Interviewer: What surface does this binder cover?

Designer: A patch on the MIF4G domain of human polyadenylate-binding protein-interacting protein 1: a largely polar helix face, the loop before it and neighbouring hydrophobic side chains. The 86-residue minibinder meets it mainly through helices 1 and 4. All structures and outcomes here are computed predictions, not measurements.

Interviewer: The target sequence is: SEYVQDFLNHLTEQPGSFETEIEQFAETLNGCVTTDDALQELVELIYQQATSIPNFSYMGARLCNYLSHHLTISPQSGNFRQLLLQRCRTEYEVKDQAAKGDEVTRKRFHAFVLFLGELYLNLEIKGTNGQVTRADILQVGLRELLNALFSNPMDDNLICAVKLLKLTGSVLEDAWKEKGKMDMEEIIQRIENVVLDANCSRDVKQMLLKLVELRSSN

The starting binder, our first parent sequence, is: GLLTDDGISNILLFLMVKGLKATDEEIKEEMRKAGFDDENDPDTQELLSLARQYRDAAGNLAETTRLFKEINRFQRSVYHRQRAAQ

Computed backbone of the complex, before any changes:
């Protein structure tokens, strides 16, 4: 675990080293991560770095994608991807309560939300024909996370929603358009209603209005 | 087709997001995408049973963890039998 934590810290400080160092890192893990407990610890260390260090969420998601395809160890309780998804489930299941929680709980929730957004953008699903796609069901998951944030229109929840939409919004919009879904239009209407009705700060209302304005001008 | 790690992972992710709202027909569709399309096949019947239990355990962390492990043991068993049959 000291080795893993040192690599995570190094990658945090030197993100350009990912391509040159990731292959050896995975090879080392394949040699030493051989038990359910060790694999679960690996997942938790990566999750904690990705959700505690703002600069690391993107790189954490890239790391998760690489390991999900290159760790060959399959202990009895699940492979890397499955354990990562189980870790995400523990946060996802309580999303509505977390959005209503105290400041510490909301901050943890926001970090999870943004990390799941990065996972959506970066986790590759390989099909039987070799085609690589994103996990489409996360489009539904991210929509439900946005719903939870907007249903509790405090400044910090709304700021998280803005960040998630800046991160994922163009990809989500394209995906929903391709499926004939009106999800982005519904989100925009929800934002407009929050601006009119919610007791949030003027600064946050201006952030929301700018987000709507940039989309409609294109 | 041949069972892959991605197929079962996709079913688990689907059940994470849909929770109790996942219908039996939706579960069966995700199973078909993962290569479990023969309703008379014992492996298909077992996966459906496990997936329904996993859905129904939503909100119970101990039970979802137990069922997650059961599904993974199932996946390993199917994978090894498919390799042995080649």
């Amino acid at each position: 675990s000291e080795y893993v934590q040192d690599f995570l810290n190094h990658l945090t400080e030197q993100p350009g080293s990912f391509e040159t160092e990731i292959e050896q890192f995975a090879e080392t893990l394949n040699g030493c991560v051989t038990t359910d407990d060790a694999l679960q610890e690996l997942v938790e260390l990566i999750y904690q770095q990705a959700t505690s260090i703002p600069n690391f969420s993107y790189m954490g998601a890239r790391l998760c994608n690489y390991l999900s395809h290159h760790l060959t160890i399959s202990p009895q309780s699940g492979n890397f991807r499955q354990l990562l998804l189980q870790r995400c489930r523990t946060e996802y299941e309580v999303k509505d309560q977390a959005a209503k929680g105290d400041e510490v709980t909301r901050k943890r929730f926001h970090a999870f939300v943004l990390f799941l957004g990065e996972l959506y953008l970066n986790l590759e699903i390989k099909g039987t024909n070799g085609q690589v796609t994103r996990a489409d069901i996360l489009q539904v998951g991210l929509r439900e996370l946005l719903n939870a944030l907007f249903s509790n229109p405090m400044d910090d929840n709304l700021i998280c929603a803005v960040k998630l939409l800046k991160l994922t919004g163009s990809v989500l919009e394209d995906a929903w358009k391709e499926k004939g879904k009106m999800d982005m239009e519904e989100i925009i209407q929800r934002i407009e209603n929050v601006v009119l009705d919610a007791n949030c700060s003027r600064d946050v209302k201006q952030m929301l209005l700018k987000l709507v304005e940039l989309r409609s001008s294109n | 087709g041949l069972l892959t790690d991605d197929g079962i992972s996709n079913i688990l992710l689907f059940l994470m997001v849909k929770g109790l709202k996942a219908t039996d027909e939706e579960i069966k569709e995700e199973m078909r995408k993962a290569g479990f399309d023969d309703e008379n096949d014992p492996d298909t019947q077992e996966l459906l049973s496990l997936a329904r239990q996993y859905r129904d355990a939503a909100g119970n962390l101990a039970e979802t963890t137990r069922l997650f492990k059961e599904i993974n043991r199932f996946q390993r068993s199917v994978y090894h039998r498919q390799r042995a049959a080649q």

What happens with the binder mutations D5Q+S9D+R76M?

Designer: In helix 1, Asp5 hydrogen-bonds to target Asn79 and Ser9 rests against target Arg81. In helix 4, Arg76 bonds to the backbone of target Ser74. The mutant scores below the parent sequence. Asp9 forms a salt bridge with Arg81 and a hydrogen bond to target Gln82, but Gln5 and Met76 only graze the target, so the lost bonds may outweigh the gains.

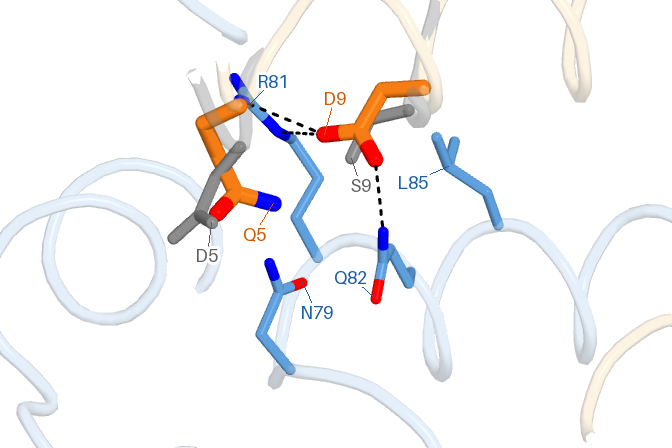
S9D and D5Q near target Asn79, Arg81 and Gln82, with old side chains gray, new ones orange and target residues blue. These views use one predicted model apiece and draw its polar contacts as dashes; the text counts only contacts that most of the models share.

Interviewer: And S9D alone?

Designer: Replacing just the serine beside target Arg81 reduces predicted binding. Asp9 again pairs with Arg81 and bonds to target Gln82, so the contacts don't explain the loss.

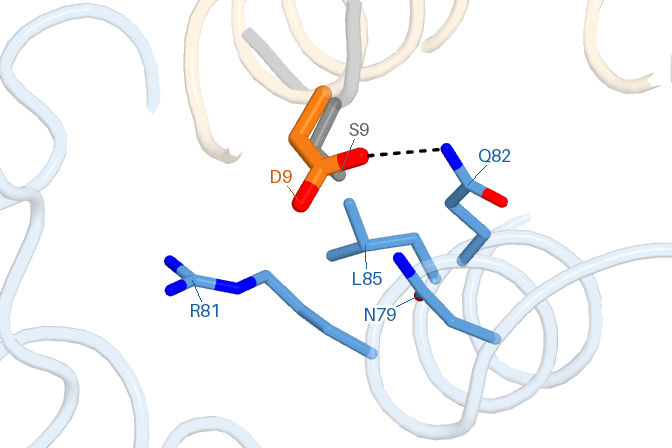
S9D beside target Arg81 and Gln82.

Interviewer: What about Y54W+T65Q+N72T?

Designer: Tyr54, in helix 3, hydrogen-bonds to target Gln86 and Arg89. In helix 4, Thr65 brushes Gln86 and Asn72 lies against target Ser77 and Gly78. Predicted binding is essentially unchanged. Trp54 still leans on Arg89, and the other two keep their neighbours, which may be why little shifts.

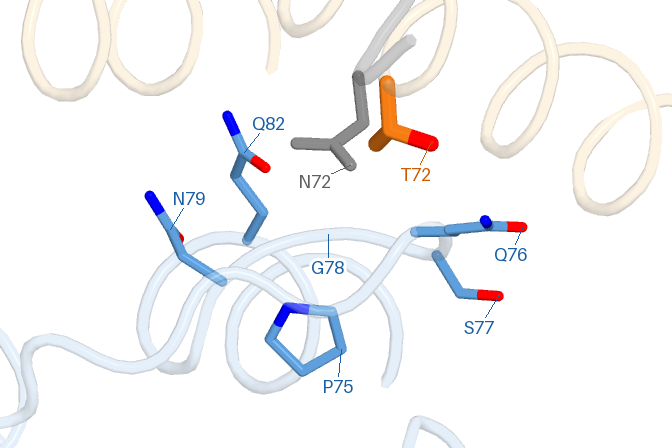
N72T beside target Ser77 and Gly78.

Interviewer: How does M16T+T64Y fare?

Designer: Met16, in helix 1, nestles among target Cys88, Arg89 and Tyr92, while Thr64, in helix 4, skims target Gln86, Arg89 and Glu93. Predicted affinity falls sharply. Tyr64 settles against Gln86 and Arg89, but Thr16 reaches only Arg89. The shorter side chain probably leaves hydrophobic surface uncovered, though either mutation could be responsible.

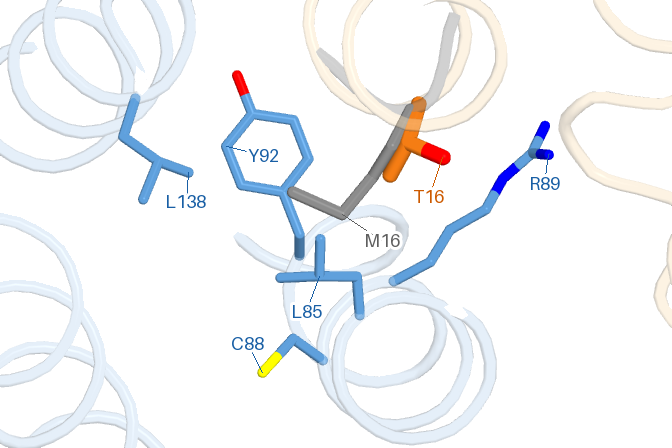
M16T near target Cys88, Arg89 and Tyr92.

Interviewer: What does N72T do by itself?

Designer: It replaces the asparagine lying on target Ser77 and Gly78. This mutant comes out far ahead in the prediction and becomes the parent sequence. Thr72 touches the same two residues, leaving the gain unexplained. Apparently Y54W+T65Q cancels that benefit in the earlier combination.

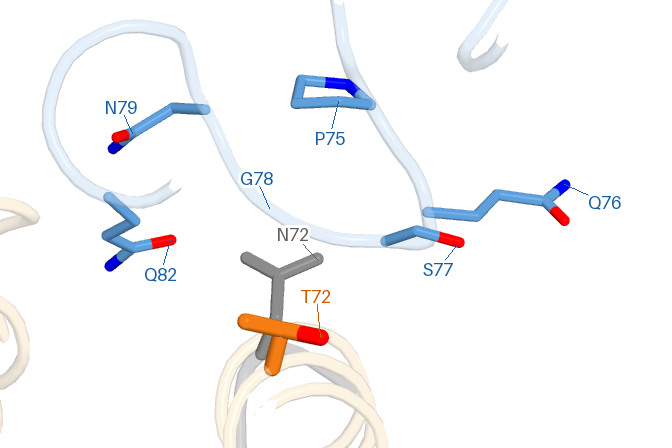
N72T against the target loop around Ser77 and Gly78.

Interviewer: And R76N?

Designer: Arg76 bonds to the backbone of target Ser74 and leans on target Gln76. The mutant scores about level, so it isn't kept. Asn76 bonds to the backbone of target Pro75 instead, plausibly an even trade.

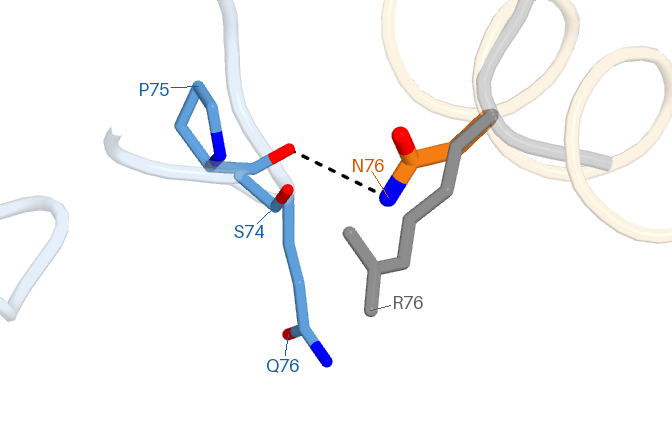
R76N near target Ser74, Pro75 and Gln76.

Interviewer: What comes of S9D+T72N+R76M?

Designer: Here Ser9 contacts target Arg81 and Gln82, Thr72 sits on target Ser77 and Gly78, and Arg76 holds target Ser74 and Gln76. Predicted affinity rises, and all three mutations enter the parent sequence. Asp9 makes its salt bridge with Arg81, the restored Asn72 bonds to the Ser77 backbone, and both Asn72 and Met76 meet Gln82. Curiously, this is just the starting binder with S9D+R76M. Since S9D alone is unfavourable there, its value seems to depend on its partners.

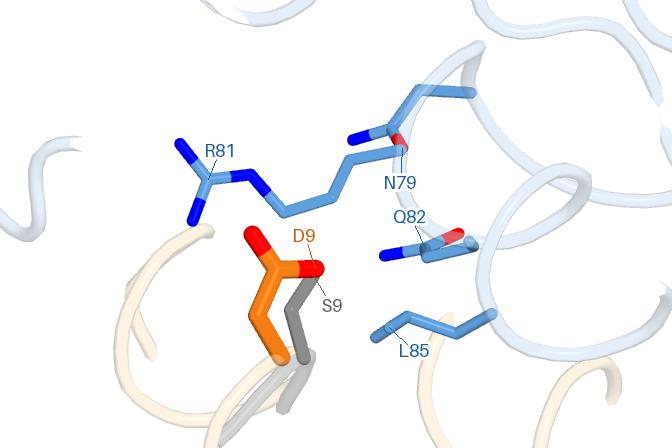
S9D with target Asn79, Arg81, Gln82 and Leu85.

Interviewer: How about N10L+M16F+K18S?

Designer: All lie in helix 1. Asn10 grazes target Ile125, Met16 occupies its site by target Tyr92, and Lys18 lies across target Ile137 and Val140. The mutant is inferior by the score. Phe16 keeps methionine's neighbours and adds target Leu85, but Leu10 finds no stable partner and Ser18 hardly reaches Ile137. Losing lysine's long carbon chain may matter, though no mutation is isolated.

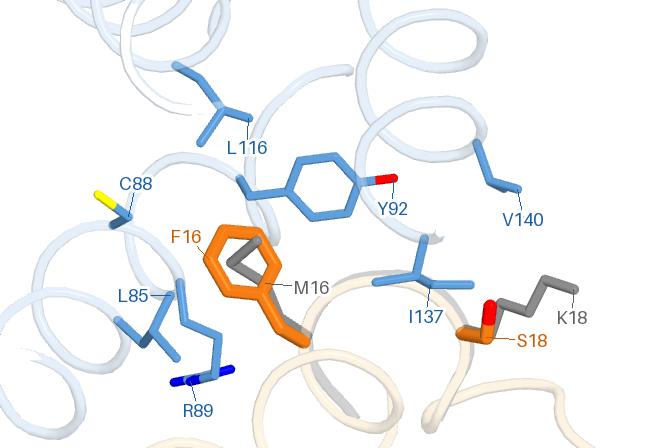
M16F and K18S near target Leu85, Tyr92, Ile137 and Val140.

Interviewer: And D5Q+Q75M?

Designer: Asp5 now only brushes target Asn79, and Gln75, in helix 4, has no lasting target contact. Predicted binding is improved, and both mutations are carried forward. Gln5 hydrogen-bonds to target Asn79 and Gln82, and binder Asp6 gains a salt bridge with target Arg81, while Met75 stays unengaged. The longer, neutral amide may reach better here, but Met75 could contribute, and D5Q also appears in the lower-scoring first mutant.

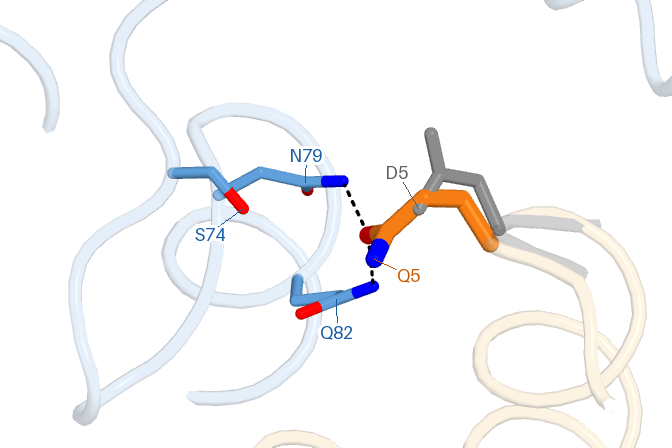
D5Q near target Ser74, Asn79 and Gln82.

Interviewer: What about K69S+R73S+M76W?

Designer: Along helix 4, Lys69 skims target Gln86, Arg73 bonds to target Gln76 and Ser77, and Met76 covers target Ser74 and Gly78. The prediction is roughly a tie, so the parent sequence stays. Ser69 gains a hydrogen bond to Gln86, while Ser73 and Trp76 make only glancing contact and binder Gln5 loses its bonds. New packing elsewhere may help offset those losses.

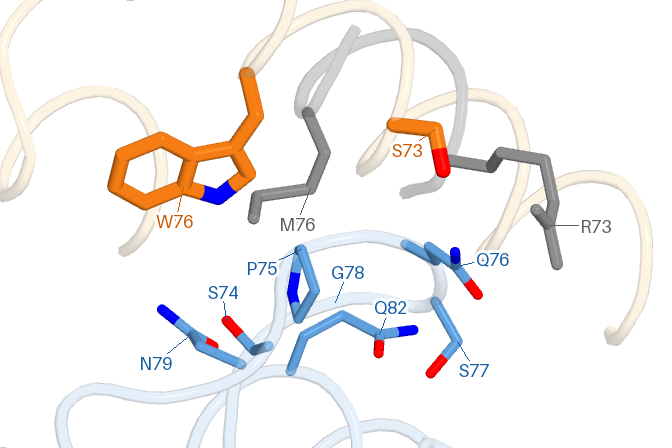
M76W and R73S along the target loop from Ser74 to Asn79.

Interviewer: What does N72L do?

Designer: Asn72 now hydrogen-bonds to target Gln82 and Gln86. Predicted affinity holds about steady, and the mutation is set aside. Leu72 lies against target Ser77, Gly78 and Gln82, so packing seems to substitute for the hydrogen bonds.

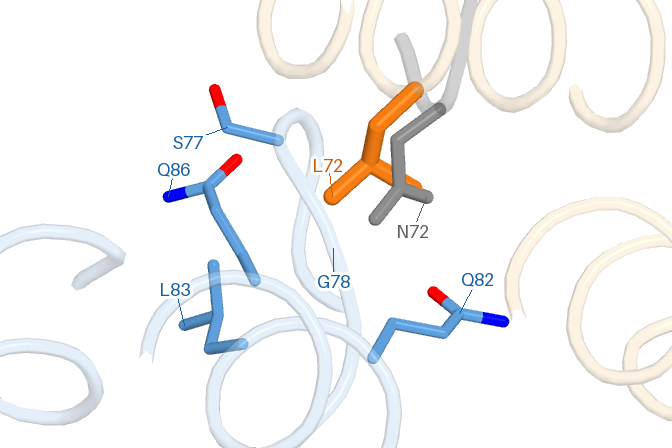
N72L among target Ser77, Gly78, Gln82 and Gln86.

Interviewer: And M16I+V17F?

Designer: Met16 touches target Cys88, Arg89, Tyr92 and now Leu116, and its neighbour Val17 meets target Ile137, Val140 and Gly141. The mutant comes out behind in the prediction. Phe17 spreads onto target Tyr92, Leu116 and Leu138, while Ile16 gains target Leu85 but loses Cys88 and Leu116. A branched side chain may fit this site less well than flexible methionine.

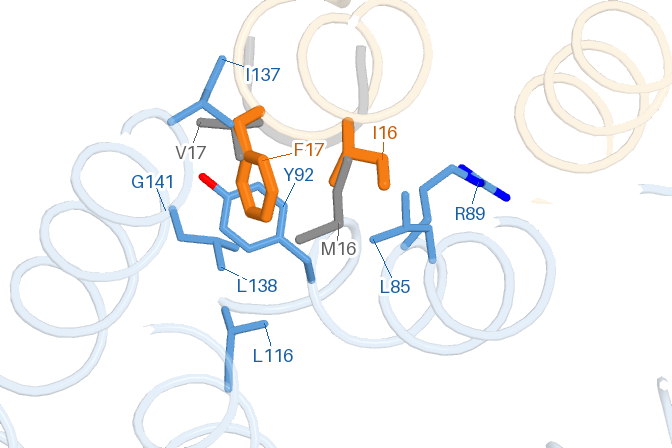
V17F and M16I near target Leu85, Tyr92, Leu116 and Ile137.

Interviewer: What happens with M16E+F68Y+N72H?

Designer: Met16 has those same four partners, Phe68 in helix 4 rests on target Gln86 and Arg89, and Asn72 bonds to target Gln82 and Gln86. This mutant scores far below the parent sequence. It cannot be placed reliably on the target, so its contacts are unknown. Putting a charge into methionine's largely hydrophobic site is a plausible cause, but the other mutations may share the blame.

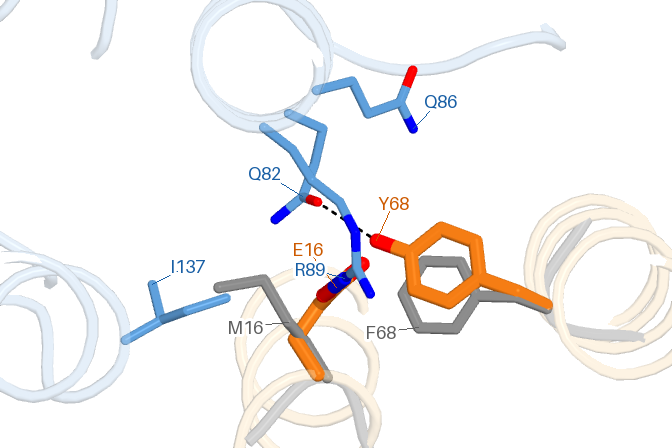
M16E and F68Y, with the old binder overlaid on the new pose, near target Gln82, Gln86, Arg89 and Ile137.

Interviewer: And V17F+T65D+N72I?

Designer: Val17 sits on target Ile137, Val140 and Gly141, Thr65 bonds to target Arg89, and Asn72 to target Gln82 and Gln86. Predicted binding is about the same, so none is kept. Phe17 again broadens its contacts, and Ile72 leans on Gln86. Asp65 forms a salt bridge with Arg89 and bonds to target Thr90, but nears the negative charge of target Glu93, so gains and costs may cancel. The tie also suggests, without proving, that M16I is the liability in M16I+V17F.

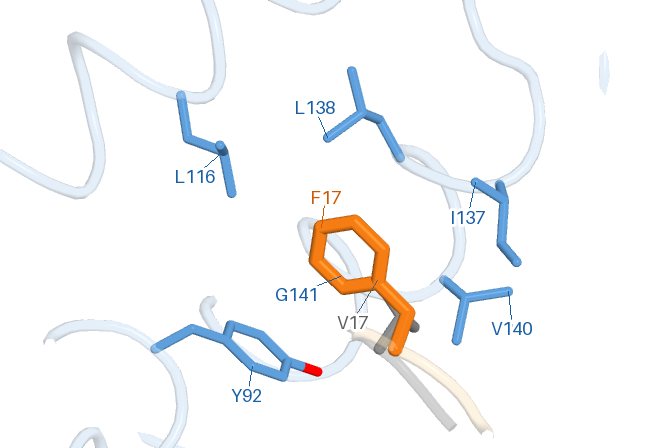
V17F among target Tyr92, Leu116, Ile137 and Leu138.

Interviewer: Which design is best overall?

Designer: The one carrying D5Q+S9D+Q75M+R76M, which scores far above the start and has a confidently predicted interface: GLLTQDGIDNILLFLMVKGLKATDEEIKEEMRKAGFDDENDPDTQELLSLARQYRDAAGNLAETTRLFKEINRFMMSVYHRQRAAQ

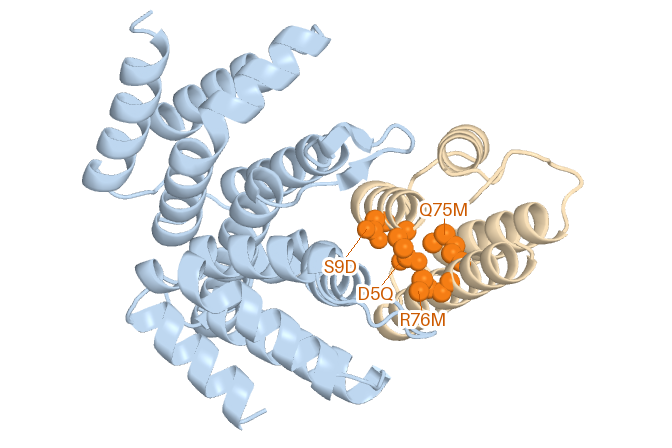
The final complex, with the target pale blue, the binder pale orange and the side chains of D5Q+S9D+Q75M+R76M as orange spheres.

Interviewer: So what does this target want from a binder?

Designer: The predictions favor a hydrophobic centre on helix 1: Leu13 against target Leu85, Ile137 and Leu138, Met16 reaching target Cys88, Tyr92 and Leu116, and Val17 and Lys18 over target Ile137 and Val140. Every mutant replacing Met16 falls behind, always with other mutations present, so short, branched, aromatic or charged substitutes there look best avoided.

Around that centre, they favor polar partners: binder Gln5 for target Asn79 and Gln82, binder Asp6 and Asp9 for target Arg81, and the hydroxyls of binder Tyr54, Thr64 and Thr65 for target Arg89, with binder Phe68 packed alongside. Binder positions 72 and 76 accept both polar and nonpolar side chains, depending on context. An added salt bridge alone does not ensure better predicted binding, so these edge positions need to be judged in combination.